Biochemist: What surface does the binder cover on this target, a STAS/SEC14 domain-containing protein from Thalassomonas?

Structural biologist: A mostly helical face where hydrophobic side chains lie among charged ones. Every structure and effect here comes from prediction, with no binding measured.

Biochemist: The target sequence is MPYFCTWEAKGVYLRFSGVVTLAEVTESDDAMYEDPRFADIDYFIWDASKVTSLSLSDTQVDITAVRDMRVSLKKDRLKCAFIATEQRLIKQLEQYLEKTKALKICWQMALFQDIDRARQWLSE

The starting design, an 89-residue minibinder, is MLSGDSRVLTPEEKQRPVDEALDSAFAAMERAKELLKRSPGDRPRIYAPADAAIDAAIEVLEALLPPGGVFARLALLADRYIEVFGRLN

Structure prediction before any mutation:
Amino acid sequence: MPYFCTWEAKGVYLRFSGVVTLAEVTESDDAMYEDPRFADIDYFIWDASKVTSLSLSDTQVDITAVRDMRVSLKKDRLKCAFIATEQRLIKQLEQYLEKTKALKICWQMALFQDIDRARQWLSE
Amino acid sequence: MLSGDSRVLTPEEKQRPVDEALDSAFAAMERAKELLKRSPGDRPRIYAPADAAIDAAIEVLEALLPPGGVFARLALLADRYIEVFGRLN
Repeated sequence: MPYFCTWEAKGVYLRFSGVVTLAEVTESDDAMYEDPRFADIDYFIWDASKVTSLSLSDTQVDITAVRDMRVSLKKDRLKCAFIATEQRLIKQLEQYLEKTKALKICWQMALFQDIDRARQWLSE
Repeated sequence: MLSGDSRVLTPEEKQRPVDEALDSAFAAMERAKELLKRSPGDRPRIYAPADAAIDAAIEVLEALLPPGGVFARLALLADRYIEVFGRLN
């Protein structure tokens, strides 16, 4: 199991490690988006603090962002916290976040370097 | 092996299936727009055919276009999707 998923009272915690693949992103997104509990969460956490690289092409990231855009119109209230420590991954996630703005995803999205900062932001 | 398809596709040959896939996705979104006028409370069921047509178009875009061409069309699809399903408060 290349990723770990835990449902919390008002959110989802996803954790990845090593090299993240398109299959892992797709499978984790499908599992979360299709779960009946997804309608009731206020946030999700994408914890990549142990990830060394994101093995997706620019086109694959763009396609994923369009899917996220479509989901965001079906569930409009969501805070999405991304956690990363590797500088190359931080740059990749910053590019993703810029793409979400261009695609007008209505979710609140933010990038952090540690979970305590992310959870503080989610409580605001 | 058939000899007729062994050559590199021309830009026009690539563009025709791209245009057809995009037209189908936009037509599906137009149908969804009309259904939403009649049954605004049925949004979850109305999304599905449009989502399927968009996914099919994205497969064609990814197969036939370079990365910059793909994003340009994704942005057009996204803008129309938002017009149909989004900000109608």

How do they meet?

Structural biologist: Through the binder's second and third helices. The second brings aspartates to target Arg70 and Lys74, while the third lies against target residues including Val66, Met69, Leu73 and Leu103. All mutations are in the binder, and each step builds on the best design so far.

Biochemist: The first step pairs Asp55Thr in helix 2 with Tyr81Trp in helix 3. Asp55 forms a salt bridge with target Arg70, and Tyr81 rests against target Met69, Arg70 and Leu73. Would the binder be predicted to hold on more firmly?

Structural biologist: No, far less firmly. No reliable placement emerges, so there are no new contacts to read. Losing the charge or enlarging the ring could be responsible. The starting design stays.

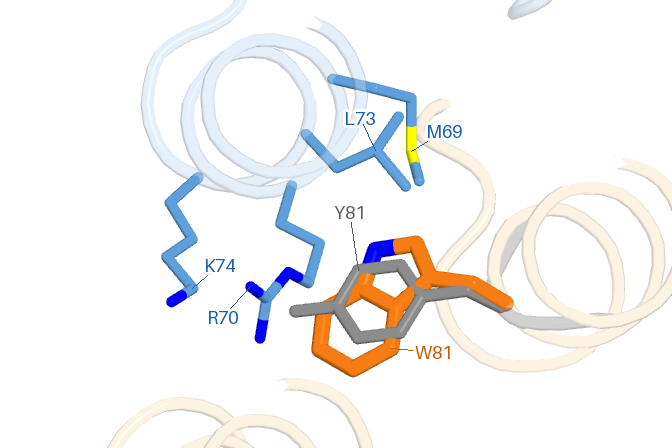
Tyr81Trp overlaid on the earlier pose, with the old side chain gray, the new one orange, and target Met69, Arg70, Leu73 and Lys74 blue. Dashes in these pictures mark polar contacts in a single prediction; only those that persist from model to model count as bonds in the text.

Biochemist: Next come Glu62Asp and Leu65Asp. Glu62, in helix 2, touches target Ile63, while Leu65, in the following loop, has no lasting contact. Is predicted binding unaffected?

Structural biologist: No, it rises, and both mutations are carried forward. Binder Asp62 keeps the Ile63 contact and hydrogen-bonds to target Gln60, while Asp65 hydrogen-bonds to target Thr59. Short polar side chains seem to suit this edge, though neither is tested alone. Elsewhere, binder Ala78 reaches target Met69, and Asp51 loses its salt bridge to target Lys74.

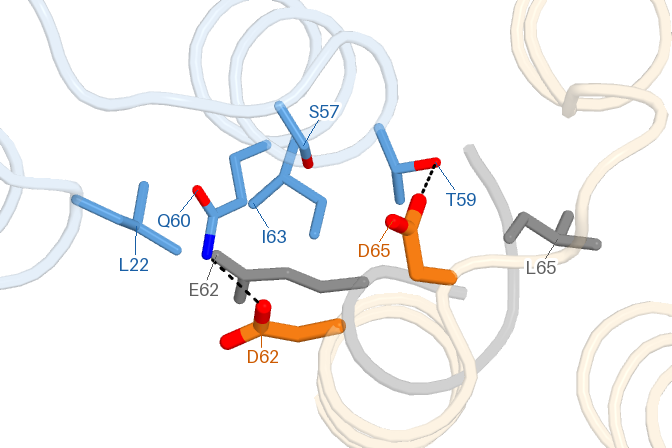
Glu62Asp and Leu65Asp near target Thr59, Gln60 and Ile63, with the old binder overlaid on the new pose.

Biochemist: Take Asp55Asn, Tyr81Asn and Leu88Ile. Asp55 and Tyr81 flank target Arg70, and Leu88, in the tail, touches target Leu73 and Asp76. Do these leave computed binding unchanged?

Structural biologist: No, it goes down. Asn55 offers target Arg70 only a neutral hydrogen bond, Asn81 just grazes target Leu73, and Ile88 lies against target Lys74. Giving up both a charge pair and hydrophobic cover plausibly explains the drop.

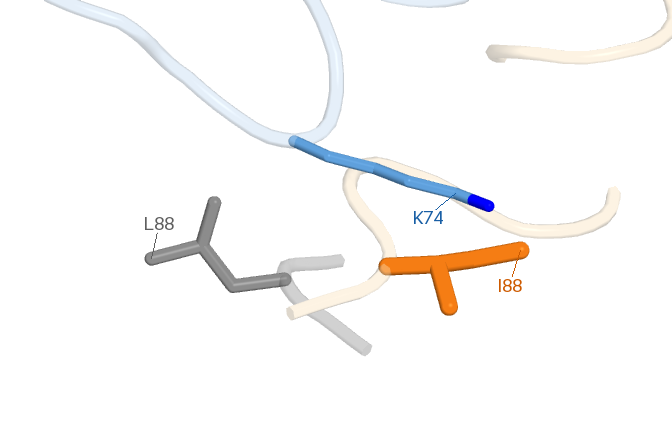
Leu88Ile beside target Lys74, with the old binder overlaid on the new pose.

Biochemist: Now Ile58Pro, Asp65His and Phe71Ile. Ile58 contacts target Ile63, Asp65 bonds to target Thr59, and Phe71, in helix 3, nestles among target Asp62, Lys99, Ala102 and Leu103. Is the prediction tighter, looser or the same?

Structural biologist: Much looser. Pro58 and His65 only brush the target, and Ile71 reaches just target Asp62 and Leu103. Proline may also distort helix 2, so there are several possible causes.

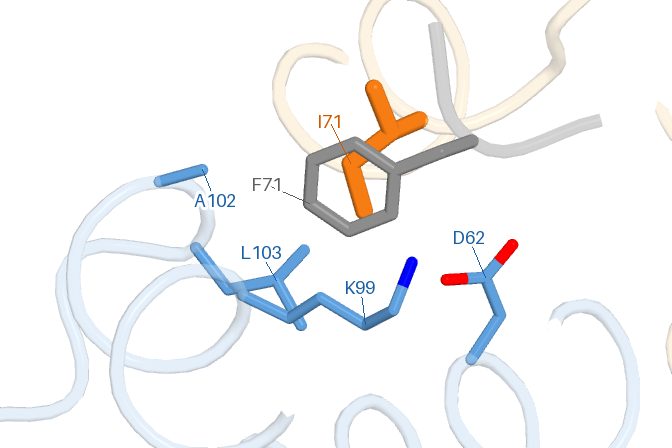
Phe71Ile among target Asp62, Lys99, Ala102 and Leu103.

Biochemist: Asp55Trp and Leu88Tyr replace the salt bridge partner of target Arg70 and the tail residue on target Leu73 and Asp76. Does that weaken or strengthen the modelled association?

Structural biologist: It weakens it greatly. Trp55 lies against target Arg67 and Arg70, while Tyr88 touches target Leu73 and Lys74 and makes a backbone hydrogen bond with Leu73. These contacts apparently cannot replace the charge pair, and binder Asp62 loses its contacts too.

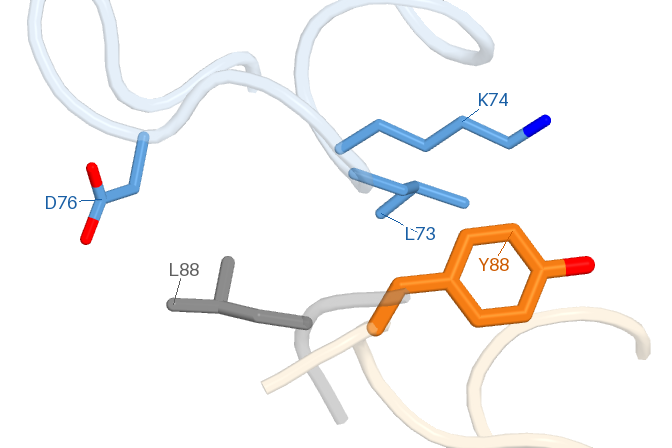
Leu88Tyr near target Leu73, Lys74 and Asp76.

Biochemist: Consider Asp51Glu, Asp65Ser and Ile82Leu. Asp51, in helix 2, holds target Arg70 by a salt bridge and a backbone hydrogen bond. Asp65 bonds to target Thr59, and Ile82, in helix 3, touches target Leu73 and Lys104. Would we expect a firmer hold?

Structural biologist: No, a far weaker one. Glu51 keeps the salt bridge without the backbone bond, while Ser65 and Leu82 scarcely reach the target. Modest chemical changes at three places may together spoil the fit.

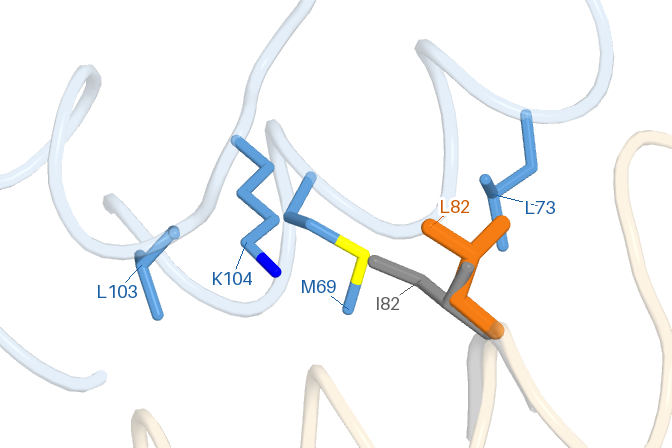
Ile82Leu near target Met69, Leu73, Leu103 and Lys104.

Biochemist: Then Ile58Leu, Ala75Lys and Ile82Lys. Ile58 sits on target Ile63, Ala75 in helix 3 grazes target Leu103, and Ile82 meets target Leu73 and Lys104. Is it true that predicted binding is unaffected?

Structural biologist: No, it rises, making this the best design so far. Leu58 stays on Ile63, and Lys75 reaches Leu103. Lys82 lies along target Met69 and Leu73 and hydrogen-bonds to the Leu103 backbone. Lysine's long hydrocarbon stem can cover hydrophobic surface while its tip finds a polar partner, which may help, though no single mutation can claim the gain. It comes despite binder Asp79 losing its salt bridge to target Lys104 and Leu88 leaving the target.

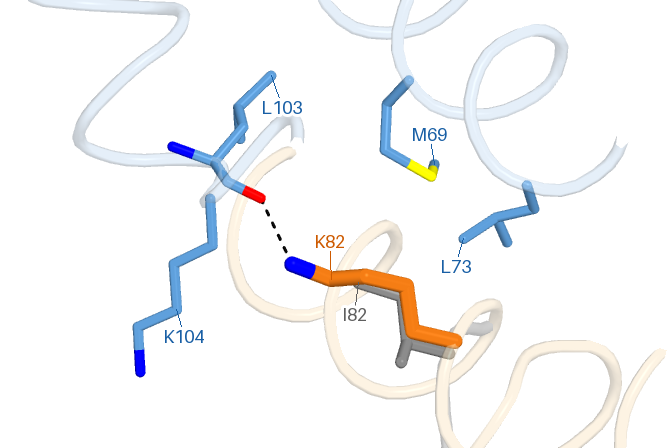
Ile82Lys near target Met69, Leu73, Leu103 and Lys104.

Biochemist: Leu2Phe is near the amino terminus and Val84Ile is in helix 3. Neither original residue has a lasting target contact. Is computed binding unchanged?

Structural biologist: Yes, essentially. Neither replacement engages the target, which probably explains it. The mutations are not kept.

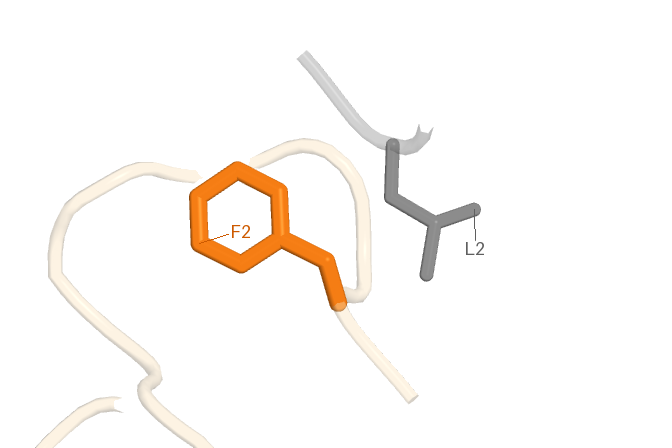
Leu2Phe, with the old binder overlaid on the new pose and no target residue close enough to draw.

Biochemist: What is the predicted verdict on Val8Gly, Tyr47Gln and Ala56Ser? Only Tyr47, in helix 2, touches the target, at Lys74.

Structural biologist: About the same, so the best design so far stands. None of the new residues makes a steady contact, suggesting that the tyrosine's contribution is small.

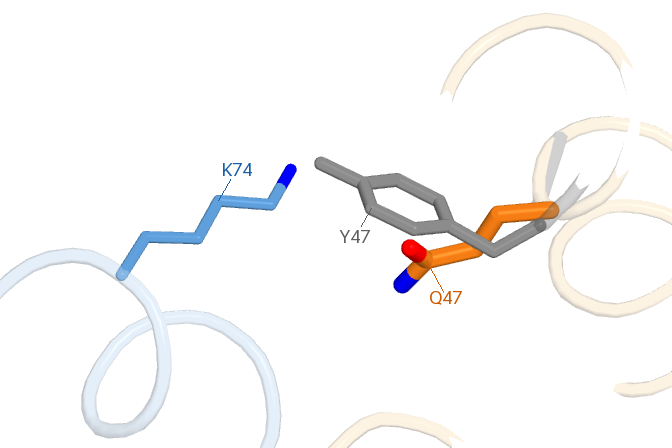
Tyr47Gln beside target Lys74.

Biochemist: Here are Asp51Glu, Leu74Trp and Lys82Trp. Asp51 holds target Arg70, Leu74 in helix 3 contacts target Asp62 and Val66, and Lys82 spans target Met69, Leu73 and Leu103. Is the modelled association weaker or stronger?

Structural biologist: Much weaker, and the binder shifts. Glu51 pairs with target Lys74 instead, Trp74 touches only target Val66, and Trp82 only target Lys104. The bulky rings may displace helix 3, although the glutamate could share the blame.

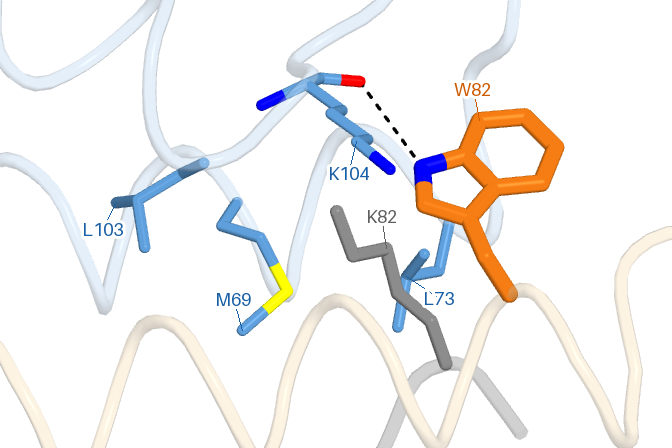
Lys82Trp near target Met69, Leu73, Leu103 and Lys104.

Biochemist: Gly4Val and Gly68Pro alter loop residues without steady target contacts. Would the binder be expected to grip more firmly?

Structural biologist: No, about as firmly as before. Both positions stay off the target, and the loops seem to tolerate less flexible residues. Neither is kept.

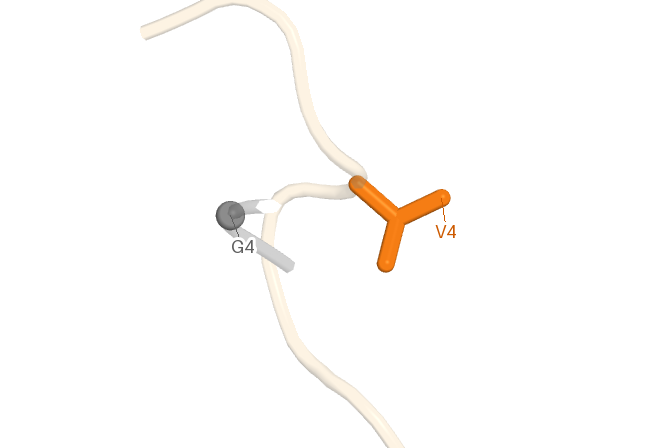
Gly4Val, with the old binder overlaid on the new pose and no target residue within drawing range.

Biochemist: Next are Tyr81Leu, Lys82Met and Arg87Tyr. Tyr81 and Lys82 both cover target Met69 and Leu73, and also reach target Arg70 and Leu103, respectively. Arg87, in the tail, has no steady partner. Would predicted binding be unaffected?

Structural biologist: Yes, essentially, so nothing is carried forward. Leu81 and Met82 both touch target Leu73, Met82 also meets target Lys104, and Tyr87 stays clear. Hydrophobic cover of Leu73 may be enough here. The hydrogen bonds from binder positions 51, 62 and 82 disappear while other contacts form, so none looks indispensable.

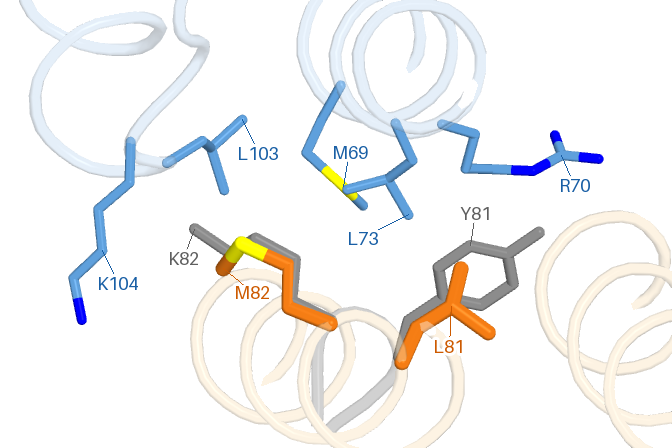
Tyr81Leu and Lys82Met near target Met69, Arg70, Leu73, Leu103 and Lys104.

Biochemist: Asp55Ser and Lys75Phe change the residues facing target Arg70 and Leu103. Does computed binding stay unchanged?

Structural biologist: No, it goes down. Ser55 hydrogen-bonds to Arg70, and Phe75 covers target Ala102 as well as Leu103, but binder Ala78 leaves target Met69. As with asparagine, a neutral bond seems a poor substitute for the salt bridge, though the phenylalanine may contribute.

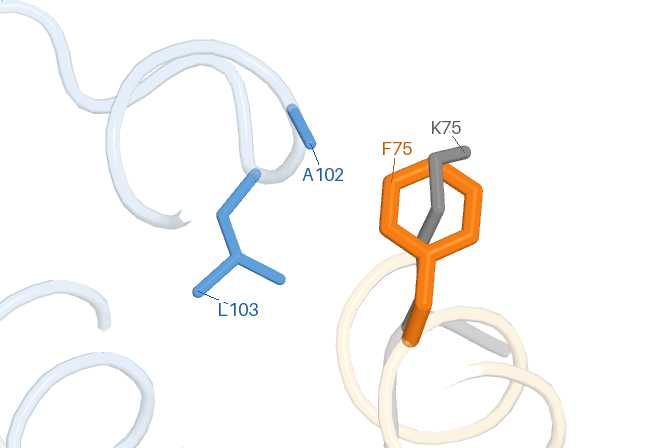
Lys75Phe beside target Ala102 and Leu103.

Biochemist: Give a predicted verdict on Asp55Tyr, Phe71Tyr and Lys82Val. Asp55 pairs with target Arg70, Phe71 sits among target Asp62, Lys99, Ala102 and Leu103, and Lys82 spans target Met69, Leu73 and Leu103.

Structural biologist: Far looser. Tyr55 touches and hydrogen-bonds to Arg70, but lacks the charge. Tyr71 loses Ala102 and Leu103, perhaps because its hydroxyl fits poorly, and the short Val82 reaches only Leu73. Any of these could matter.

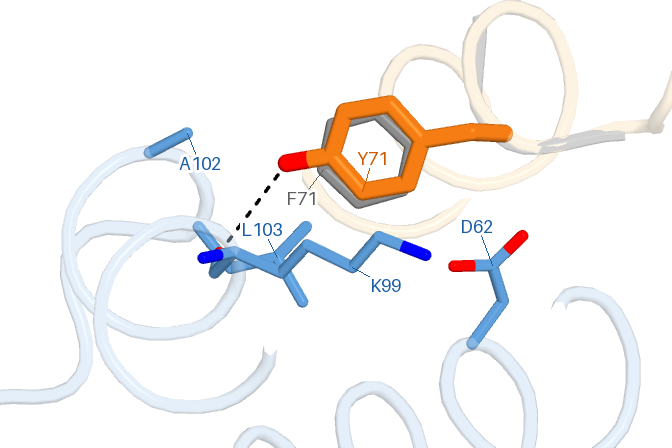
Phe71Tyr among target Asp62, Lys99, Ala102 and Leu103.

Biochemist: Now Ile54Pro, Asp62Val and Ala78Arg. Ile54, in helix 2, grazes target Arg70, binder Asp62 engages target Gln60 and Ile63, and Ala78, in helix 3, touches target Met69. Do they strengthen or weaken the modelled association?

Structural biologist: They weaken it severely, leaving no trustworthy pose to inspect. Proline could disrupt the helix, valine cannot make the side-chain hydrogen bond, and arginine may be too large, but these are inferences from chemistry alone.

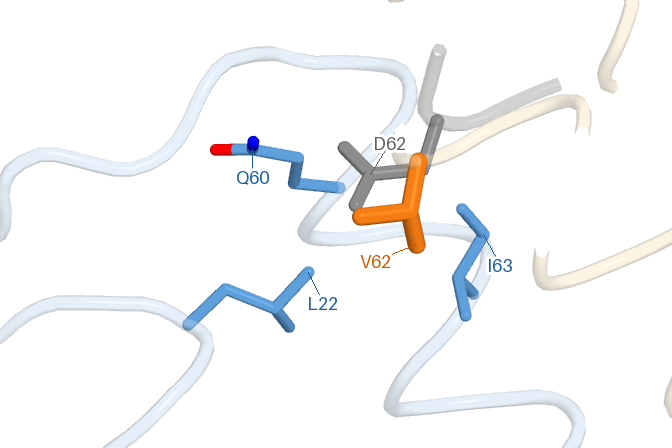
Asp62Val near target Leu22, Gln60 and Ile63.

Biochemist: Phe26Met is in helix 1 and Leu88Asn is in the tail. Neither position now has a stable target contact. Would the predicted hold be firmer?

Structural biologist: No, much as before, and neither is kept. Both replacements stay off the target, consistent with their having little effect.

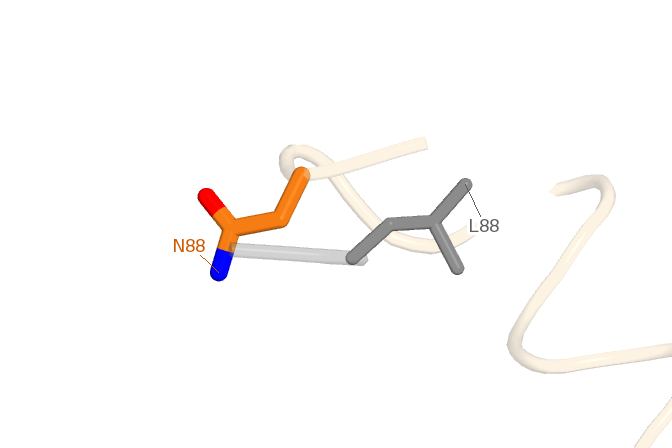
Leu88Asn, with no target residue near enough to show.

Biochemist: What about Leu61Phe and Lys82Arg? Leu61, in helix 2, skims target Thr59, and Lys82 lies on target Met69 and Leu73 while bonding to the Leu103 backbone. Is expected binding unaffected?

Structural biologist: Yes, essentially, so these are not kept either. Phe61 only brushes target Thr59 and Ile63. Arg82 keeps the backbone bond and touches target Leu73 and Lys104, apparently doing much the same job as lysine.

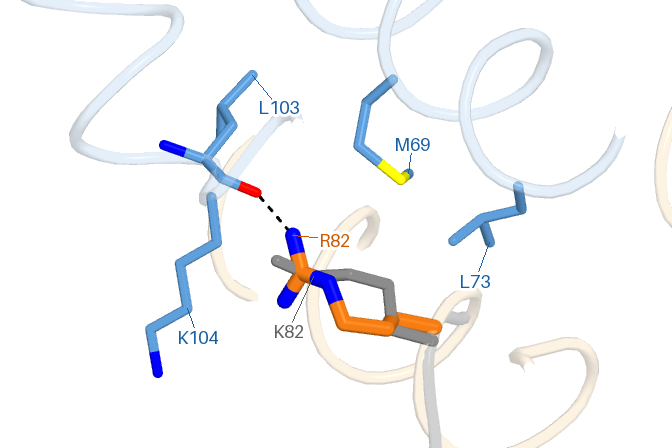
Lys82Arg near target Met69, Leu73, Leu103 and Lys104.

Biochemist: Which design is best overall?

Structural biologist: The one carrying Ile58Leu, Glu62Asp, Leu65Asp, Ala75Lys and Ile82Lys. It is predicted to bind better than the start, with a confidently modelled interface.

Its sequence is MLSGDSRVLTPEEKQRPVDEALDSAFAAMERAKELLKRSPGDRPRIYAPADAAIDAALEVLDALDPPGGVFARLKLLADRYKEVFGRLN

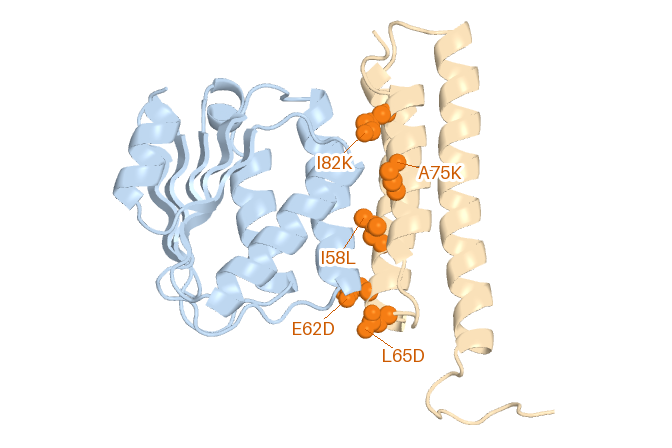
The final complex, with the target pale blue, the binder pale orange, and side chains that differ from the start as orange spheres.

Biochemist: So what does this target want from a binder?

Structural biologist: The predictions favor aspartates at binder positions 51 and 55, facing target Arg70, and at 62 and 65, beside target Gln60 and Thr59. Every variant replacing one of these fares worse, though always alongside other mutations.

Between those polar sites and along helix 3, they favor closely fitting hydrophobic contacts from binder Leu58 on target Ile63, Phe71 by target Ala102 and Leu103, Leu74 on target Val66, and Ala78 on target Met69. Binder position 81 takes tyrosine or leucine against target Leu73. Position 82 suits a long, flexible side chain such as lysine, arginine or methionine, and lysine at 75 reaches target Leu103.

The predictions argue against neutralizing binder Asp55, putting proline in helix 2, or crowding the interface with tryptophan, and they show little gain from changing residues that stay off the target.